The target was a bAvd-like domain-containing protein: MALAEELPVYKATYDLVLVIFTLAKNFTKEFKYTLGESLKNEAVTAVTNIYRANCTTEKTEYLKTARENIEVIRLYIRLLKDLHQISVKQLVFVNGHIENVSKQLAGWHKAQKDG

The starting antibody Fv, numbered sequentially along each chain, was: VH: EVQLVESGGGLVQPGGSLRLSCAASGFTLDNYIINWVRQAPGKGLEWVGEIITVFGEDTTHYAESVKGRFTISRDDSKNSLYLQMNSLKTEDTAVYYCAREPIVVSIWYDDEDAIAPWGQGTTVTVSS VL: DIVMTQTPLSLSVTPGQPASISCKSSQSLDKDLSYFALNWVLQKPGQSPQRLIYEISRRVSGVPDRFSGSGSGTDFTLKISRVEAEDVGVYYCMQESTLLTFGQGTKLEIK

Predicted complex (target, then binder):
């Protein structure tokens, strides 16, 4: 069982968390403590589920939940762009992080189902 | 391999029109930022415009010197971008490049998103 | 628009000696995730531009480690620890935090 810090998907999700917390600093008050808090909570939950998957032998439920967390993050990021809380360039940047995490989670989850 | 190849340059008279192409290979255009940049003879690099594609939607911006005359568009079926240049002026004479902005999603390993290619350029000459 | 100012505009260097190019922006590039903030591009004679450095200090794959970028805020530097003949060309800084803008270019020549 490798250290979580050495797992590529954990590193990618940790980076996504940092990006999200940095973006959230600049949301207006109307969104910072509502949608912004929900986004941050979802990101922390995603990385926590990945950490737990690495610590257990029965990983499937943790990986499924982490993938769902990533999809909710994607929804919130698109919504925050439509609400003018992040720019189009920021959207491209954070979506790159989201797609990287999603791709790796899908691969890891598939590997658990196949053996 | 990630590549961009420009084409469509040529000689055109002032007031004329020309369409440049930027063909991408090794990546799809969604979730990238592509810039058109030009270089007049003996001069430095000048930004012309950008197209930002995310969730299949395009956002474009243009340099003030070309706004209203130049239009950037995307054709996913050909994995290509176009620069439509109308009402051309002699000061539009330049080599035109397309260039992708890098996107970095990890500090621990390289991936194709960190590659930031420039094309080879296509020459536009606007002269009577 | 953010104005990028390079110094020097011309630099003549003995092979094997270090070189340093400064780039200053009219506004801070550190705001709101500066991952696209500052880049360095080299145009060798007769060639198209090539990106050397992105995100201030990250080398593009294949760029020798004698090239290094640093800086923050409004002040950025490209250093070449040991200049080689193949390093001749025009170096541009450019910023991508908003609409892309370029410095004037620094022509590097070998003495």
């Amino acid at each position: 069982m490798a250290l979580a810090e050495e797992l590529p998907v954990y590193k990618a999700t940790y980076d996504l968390v940092l990006v999200i917390f940095t973006l959230a600093k600049n949301f207006t008050k109307e969104f910072k403590y509502t949608l912004g808090e929900s986004l941050k909570n979802e990101a922390v939950t995603a990385v926590t589920n990945i950490y737990r998957a690495n610590c257990t032998t029965e990983k499937t439920e943790y990986l499924k939940t982490a993938r769902e967390n990533i999809e909710v993050i994607r929804l919130y990021i698109r919504l925050l762009k439509d609400l003018h809380q992040i720019s189009v360039k920021q959207l491209v940047f954070v979506n790159g992080h989201i797609e990287n995490v999603s791709k790796q989670l899908a691969g890891w989850h598939k590997a658990q189902k196949d053996g | 391999e990630v590549q961009l190849v420009e084409s469509g340059g040529g000689l055109v008279q002032p007031g004329g029109s020309l369409r440049l192409s930027c063909a991408a290979s090794g990546f799809t255009l969604d979730n990238y930022i592509i810039n058109w940049v030009r270089q007049a003879p003996g001069k430095g690099l000048e930004w012309v415009g950008e197209i930002i594609t995310v969730f299949g939607e395009d956002t474009t911006h243009y340099a003030e010197s070309v706004k209203g005359r130049f239009t950037i568009s995307r054709d996913d079926s050909k994995n290509s971008l176009y620069l439509q240049m109308n009402s051309l002026k002699t000061e539009d004479t330049a080599v035109y490049y397309c260039a992708r902005e890098p996107i970095v999603v990890s500090i621990w390993y390289d991936d194709e998103d960190a590659i930031a290619p420039w094309g080879q350029g296509t020459t536009v000459t606007v002269s009577s | 628009d953010i104005v990028m100012t390079q110094t020097p505009l011309s630099l003549s260097v003995t092979p094997g000696q270090p070189a340093s190019i400064s780039c200053k922006s009219s506004q801070s590039l550190d705001k709101d995730l500066s991952y696209f903030a500052l880049n360095w591009v080299l145009q060798k004679p007769g060639q198209s531009p090539q990106r050397l450095i992105y995100e201030i200090s990250r080398r593009v794959s294949g760029v020798p480690d004698r090239f290094s970028g640093s800086g923050s805020g409004t002040d950025f530097t490209l250093k070449i620890s040991r200049v080689e003949a193949e390093d001749v060309g025009v170096y541009y800084c450019m910023q991508e935090s908003t609409l892309l803008t370029f410095g004037q270019g620094t022509k590097l020549e070998i003495k």

All structures and binding effects described here were inferred by computation, not observed in experiments.

## Variant 1: heavy-chain I33W and W108D

Weaker binding than the starting design's was computed for heavy-chain I33W with W108D. Heavy-chain I33, in CDR-H1, had rested against target K89 and V92, and W108, in CDR-H3, against target K11. The variant could not be placed reliably on the target. Crowding at position 33 and lost aromatic packing at 108 were both plausible causes, but the two could not be separated.

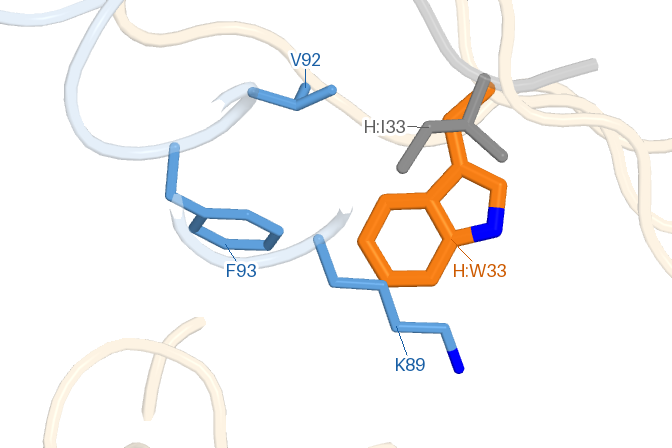
Heavy-chain I33W, with the old side chain in gray, the new one in orange, and target K89, V92 and F93 in blue. Only one of the repeated predictions is pictured each time, with dashes for its possible hydrogen bonds; the description keeps to bonds found in a majority of the models.

## Variant 2: heavy-chain E50F

Heavy-chain E50F was predicted to make a probably worse binder than the start, which remained the running best. This CDR-H2 glutamate had formed a salt bridge with target K89. Phenylalanine lay against target V88 and K89 instead, and heavy-chain N31 lost its packing with target N95. Nonpolar contact apparently could not replace a negative charge beside the lysine.

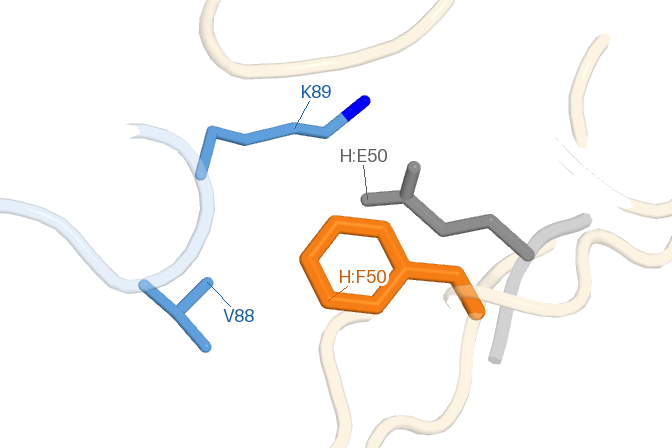
Heavy-chain E50F beside target V88 and K89.

## Variant 3: heavy-chain I107R

Heavy-chain I107R seemed to enhance predicted affinity. The CDR-H3 isoleucine had only grazed target D15, whereas the longer, positively charged arginine formed a salt bridge with it, a plausible source of the gain. Elsewhere, light-chain L33 gained contact with target V19, and heavy-chain N31 lost packing with target N95. The substitution was carried forward.

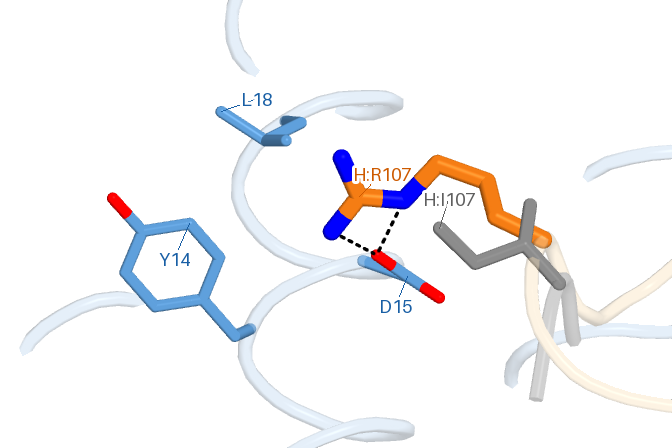
Heavy-chain I107R with target Y14, D15 and L18.

## Variant 4: heavy-chain Y32S

The heavy-chain Y32S variant's modelled engagement with the target likely intensified, making it the running best. The CDR-H1 tyrosine had made no consistent target contact, and serine only brushed target V92. Heavy-chain V54, F55 and V104, however, gained packing with target V92, N95 and G96, respectively. Heavy-chain V105 left target G96 and H97, and heavy-chain R107 lost its salt bridge. Removing a bulky ring may have let the neighbouring loops settle differently.

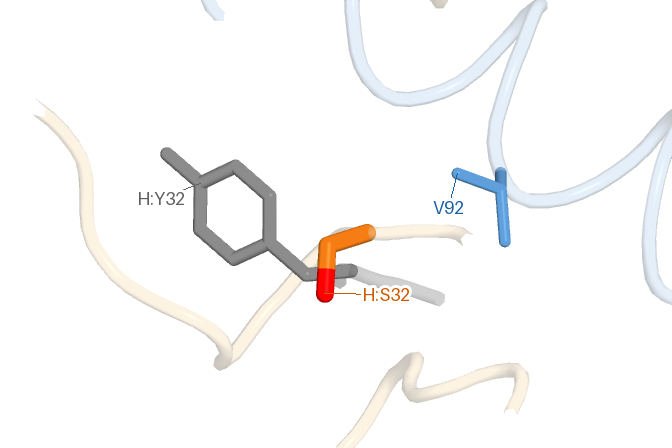
Heavy-chain Y32S near target V92.

## Variant 5: heavy-chain N31P and light-chain L100D

Once heavy-chain N31P and light-chain L100D were made, the predicted interaction was severely undermined, and neither was kept. Heavy-chain N31, in CDR-H1, had packed against target V92 and N95, hydrogen bonding to N95 and to the V92 backbone. Proline, which cannot donate a hydrogen bond, scarcely reached either.

In CDR-L3, the aspartate formed a salt bridge with target K89 where leucine had made no stable contact. Yet that lysine lost its bonds to heavy-chain E101 and light-chain T98, and heavy-chain R107 left target Y14. A new salt bridge thus guaranteed no net gain, although neither substitution could be blamed alone.

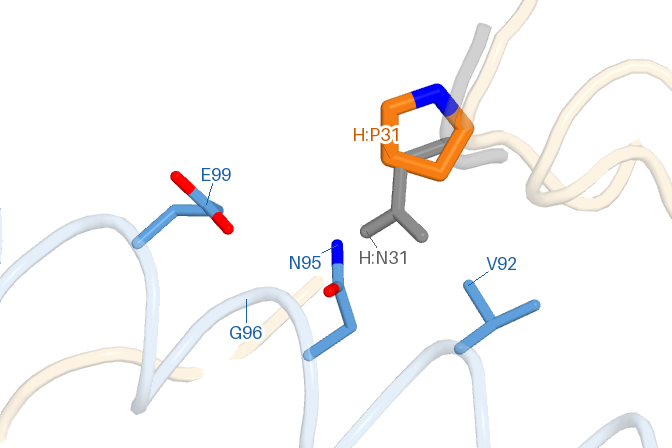
Heavy-chain N31P with target V92, N95, G96 and E99.

## Variant 6: heavy-chain V104L

Essentially unaltered binding was computed for heavy-chain V104L, so valine stayed. Both side chains at this CDR-H3 position lay against target G96 and H97, suggesting room for an extra carbon but little reward for it. Added contacts from heavy-chain V54 to target N95 and heavy-chain T59 to target V88 brought no evident benefit.

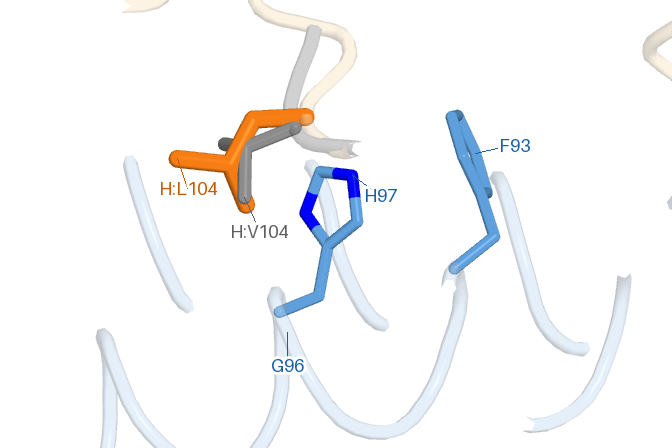
Heavy-chain V104L beside target F93, G96 and H97.

## Variant 7: heavy-chain N31L and light-chain S34T

The prediction for heavy-chain N31L with light-chain S34T was probably a far worse binder, and both were dropped. Light-chain S34, in CDR-L1, had only skimmed target T22, while heavy-chain N31 had made two hydrogen bonds that a leucine side chain cannot form. Losing them was a reasonable explanation, but the substitutions came together and the variant had no dependable binding pose to inspect.

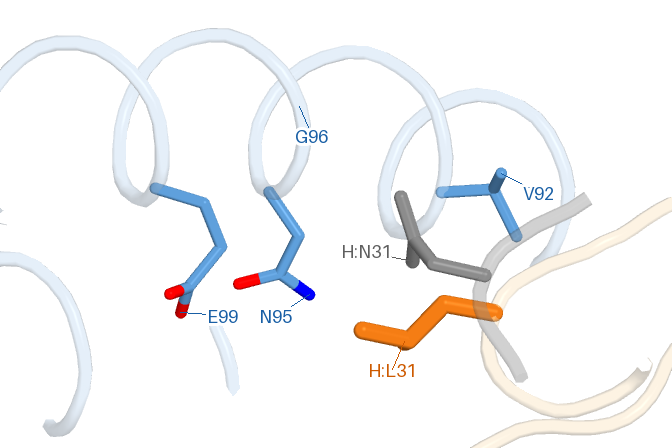
Heavy-chain N31L with target V92, N95, G96 and E99.

## Variant 8: heavy-chain V105S

Heavy-chain V105S seemed to leave predicted affinity intact and was not adopted. In CDR-H3, serine preserved valine's contact with target F93 and added a backbone hydrogen bond with target H97. That bond may merely have offset the cost of drawing a polar group away from water.

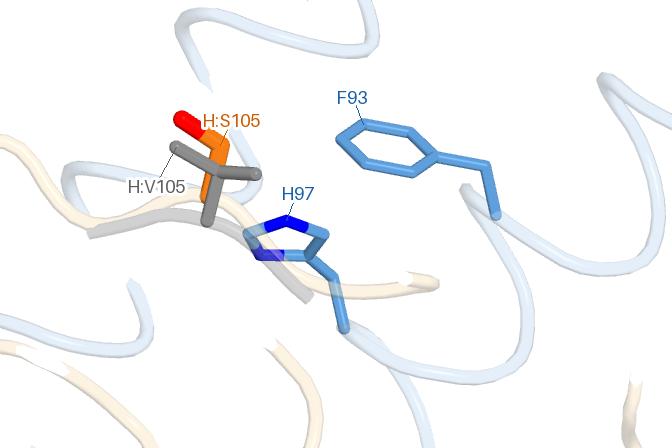
Heavy-chain V105S near target F93 and H97.

## Variant 9: heavy-chain F55L and V105T

With heavy-chain F55L and V105T, modelled engagement likely remained steady, and the running best stood. In CDR-H2, leucine retained phenylalanine's contacts with target R78 and L91 but not N95. In CDR-H3, threonine met target G96 and H97, whereas valine had met F93. Elsewhere, gains such as light-chain D32 against target T22 accompanied losses such as heavy-chain V104 against target G96. Both positions appeared tolerant, though opposing effects could have cancelled.

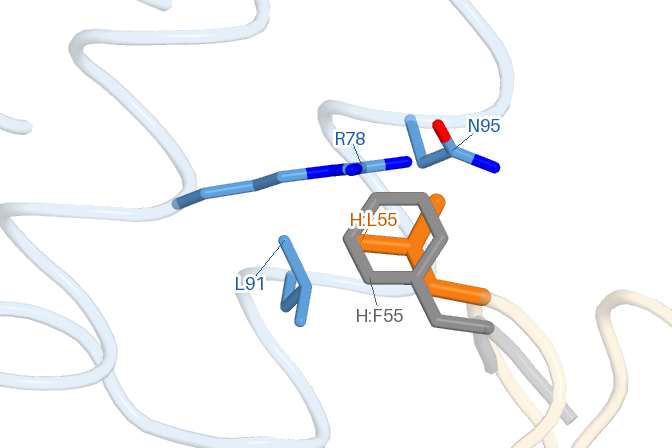
Heavy-chain F55L with target R78, L91 and N95.

## Variant 10: heavy-chain I52Y

Once heavy-chain I52Y was made, the computed interaction was greatly undermined, so isoleucine was retained. Tyrosine occupied the same CDR-H2 site against target V88 and K89, but heavy-chain E50 lost its salt bridge to that lysine, and heavy-chain N31 lost packing with target V92. The larger ring probably disturbed its neighbours while keeping its own contacts.

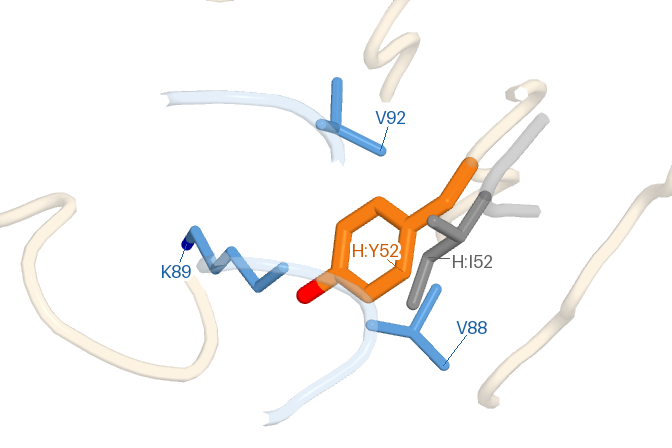
Heavy-chain I52Y beside target V88, K89 and V92.

## Variant 11: light-chain E96G

Tighter binding was computed for light-chain E96G, which was carried forward. In the running best, this CDR-L3 glutamate had made only marginal contact with target K89, whereas glycine formed a backbone hydrogen bond with it. Removing the side chain may have let the main chain approach more favorably.

Heavy-chain V54, I103 and V105 also gained packing with target N95, F93 and G96, respectively. Heavy-chain V104 and R107 lost theirs with target G96 and Y14, and heavy-chain S106 lost a hydrogen bond to target D15.

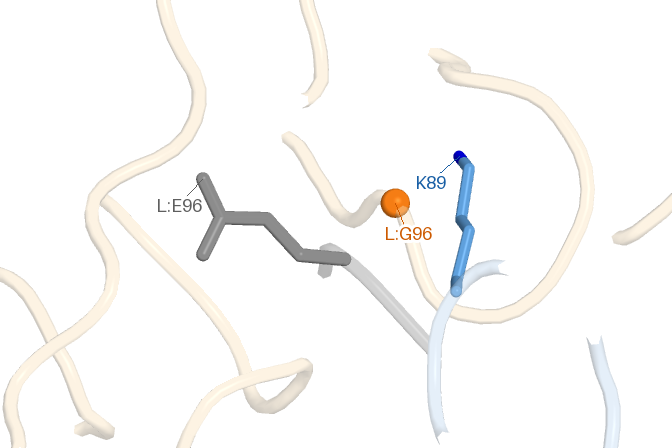
Light-chain E96G next to target K89.

## Variant 12: heavy-chain I52N

Heavy-chain I52N was predicted to give a probably much worse binder and was discarded. Isoleucine had packed against target V88 and K89, but no trustworthy placement emerged with asparagine. Taken with the tyrosine result, this suggested that the site needed a side chain both nonpolar and moderate in size.

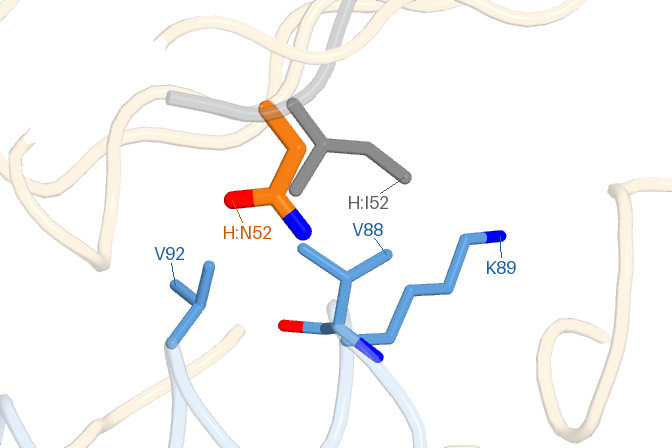
Heavy-chain I52N laid onto the earlier design's pose, with target V88, K89 and V92.

## Variant 13: heavy-chain N31H

Heavy-chain N31H seemed to diminish predicted affinity and was not kept. Histidine still hydrogen bonded to target N95, but lacked asparagine's bond to the target V92 backbone and its packing against both residues. Heavy-chain V54, F55 and V105 lost contacts with target N95, R74 and N100, respectively, although heavy-chain R107 regained target Y14. The ring probably could not reproduce the amide's geometry.

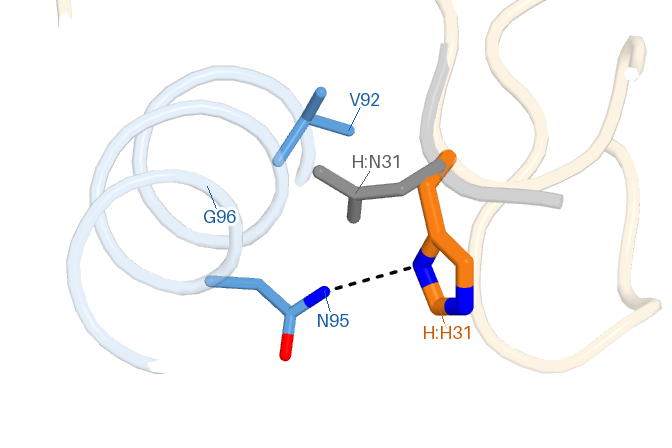
Heavy-chain N31H with target V92, N95 and G96.

## Variant 14: heavy-chain I33L

The heavy-chain I33L variant's modelled engagement likely held steady, leaving the running best unchanged. Leucine kept isoleucine's contact with target K89 but not V92, which heavy-chain I52 now touched, perhaps in compensation. Among other shifts, heavy-chain V105 gained a backbone hydrogen bond with target H97, and heavy-chain E101 lost its salt bridge to target K89 without an evident net penalty.

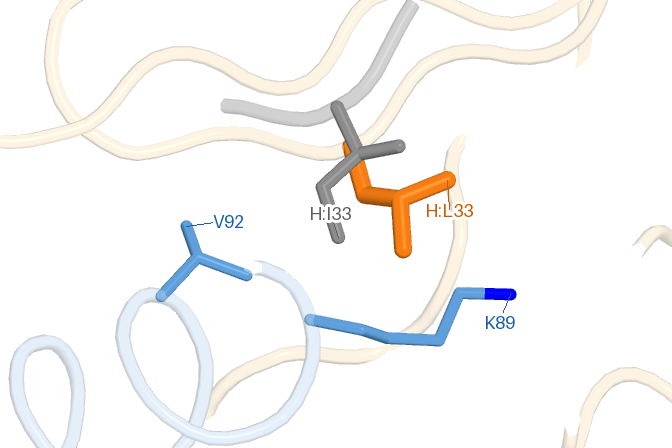
Heavy-chain I33L beside target K89 and V92.

## Variant 15: heavy-chain N31S

Once heavy-chain N31S was made, the predicted interaction was undermined, and asparagine stayed. Like histidine, serine kept the hydrogen bond to target N95 but lost the packing and the bond to the target V92 backbone. Heavy-chain F55 also left target R74. Since both a larger and a smaller polar residue fell short, asparagine's particular reach and shape appeared to matter.

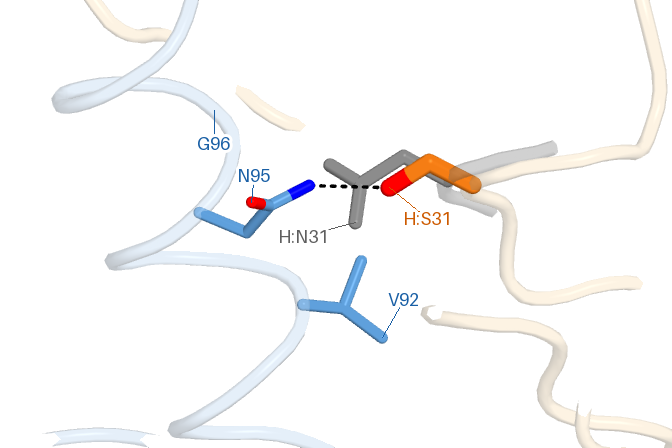
Heavy-chain N31S near target V92, N95 and G96.

## Variant 16: light-chain A37G and S97D

Tighter binding was computed for light-chain A37G with S97D, and both entered the running best. Position 37, in CDR-L1, had no persistent target contact before or after, and position 97, in CDR-L3, stayed at the fringe of target K89. Light-chain D32, however, gained packing with target T22 and a salt bridge with target K25. Light-chain L33 exchanged target F93 for N26, and heavy-chain E101 lost its bridge to target K89.

Glycine may have let CDR-L1 shift, or aspartate may have added attraction toward the lysine. The contacts did not show which substitution mattered.

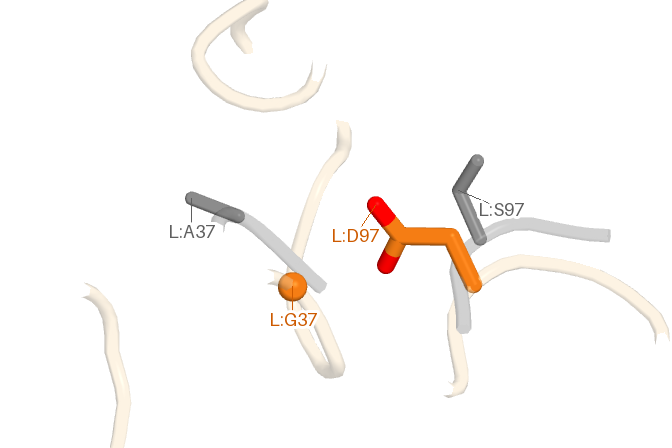
Light-chain S97D and A37G, with no target residue close enough to be drawn.

## Variant 17: light-chain Y35F

Light-chain Y35F was probably a neutral change in predicted binding and was not adopted. Phenylalanine kept this CDR-L1 tyrosine's packing with target Q90 and F93 and added target L23. The ring appeared sufficient, with little net contribution from the hydroxyl.

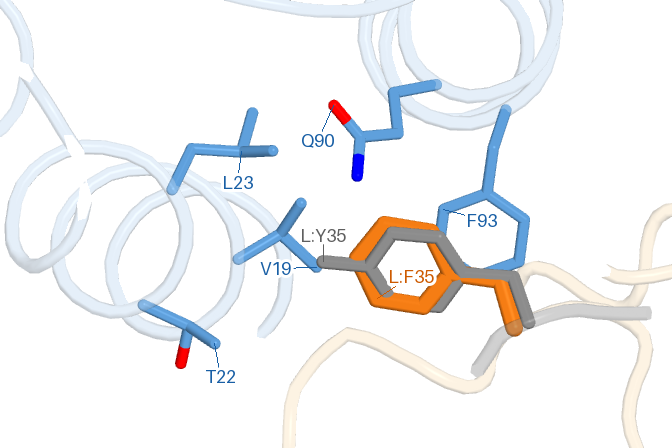
Light-chain Y35F with target V19, T22, L23, Q90 and F93.

## The overall best design

Variant 16 ranked highest, carrying heavy-chain Y32S and I107R and light-chain A37G, E96G and S97D. It was predicted to bind far better than the start, and its interface was modelled with confidence.

Its sequence was: VH: EVQLVESGGGLVQPGGSLRLSCAASGFTLDNSIINWVRQAPGKGLEWVGEIITVFGEDTTHYAESVKGRFTISRDDSKNSLYLQMNSLKTEDTAVYYCAREPIVVSRWYDDEDAIAPWGQGTTVTVSS VL: DIVMTQTPLSLSVTPGQPASISCKSSQSLDKDLSYFGLNWVLQKPGQSPQRLIYEISRRVSGVPDRFSGSGSGTDFTLKISRVEAEDVGVYYCMQGDTLLTFGQGTKLEIK

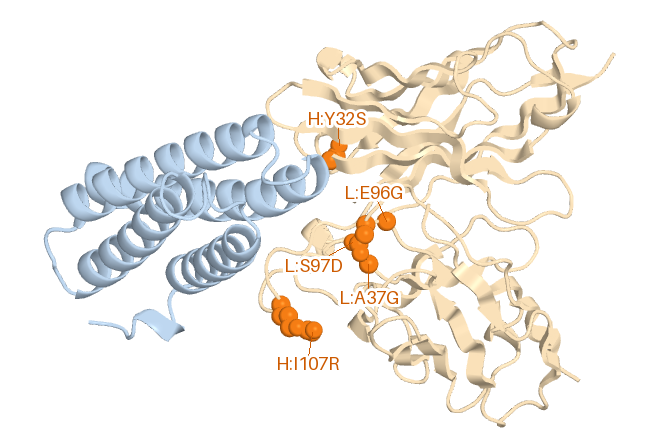
The whole final complex, with the target in pale blue, the binder in pale orange, and side chains that differ from the start as orange spheres.

## What the predictions favored

The interface centred on the target's helical stretch from V88 to N100. Around target K89, the predictions favored an acidic side chain at heavy-chain 50, medium-sized aliphatic residues at heavy-chain 33 and 52, and backbone hydrogen bonds from light-chain G96 and T98. The salt bridge from heavy-chain E101 appeared dispensable. At target V92 and N95, they favored asparagine at heavy-chain 31, which hydrogen bonded to both.

Nonpolar packing surrounded these anchors. Heavy-chain V54 and F55 covered target L91 and N95, while heavy-chain I103 and the aromatic light-chain Y35 and F36 met target F93. Farther out, acidic light-chain D32 paired with target K25. The predictions also preferred small residues at heavy-chain 32 and light-chain 96, light-chain G37 and D97 as a pair, and arginine at heavy-chain 107, although its salt bridge did not persist. Heavy-chain 104 and 105 tolerated modest changes without gain.

The predictions argued against replacing heavy-chain N31, trading the charge of heavy-chain E50 for a ring, or putting a bulky or polar residue at heavy-chain 52. They favored preserving those anchors and adjusting nearby positions that had made little direct contact.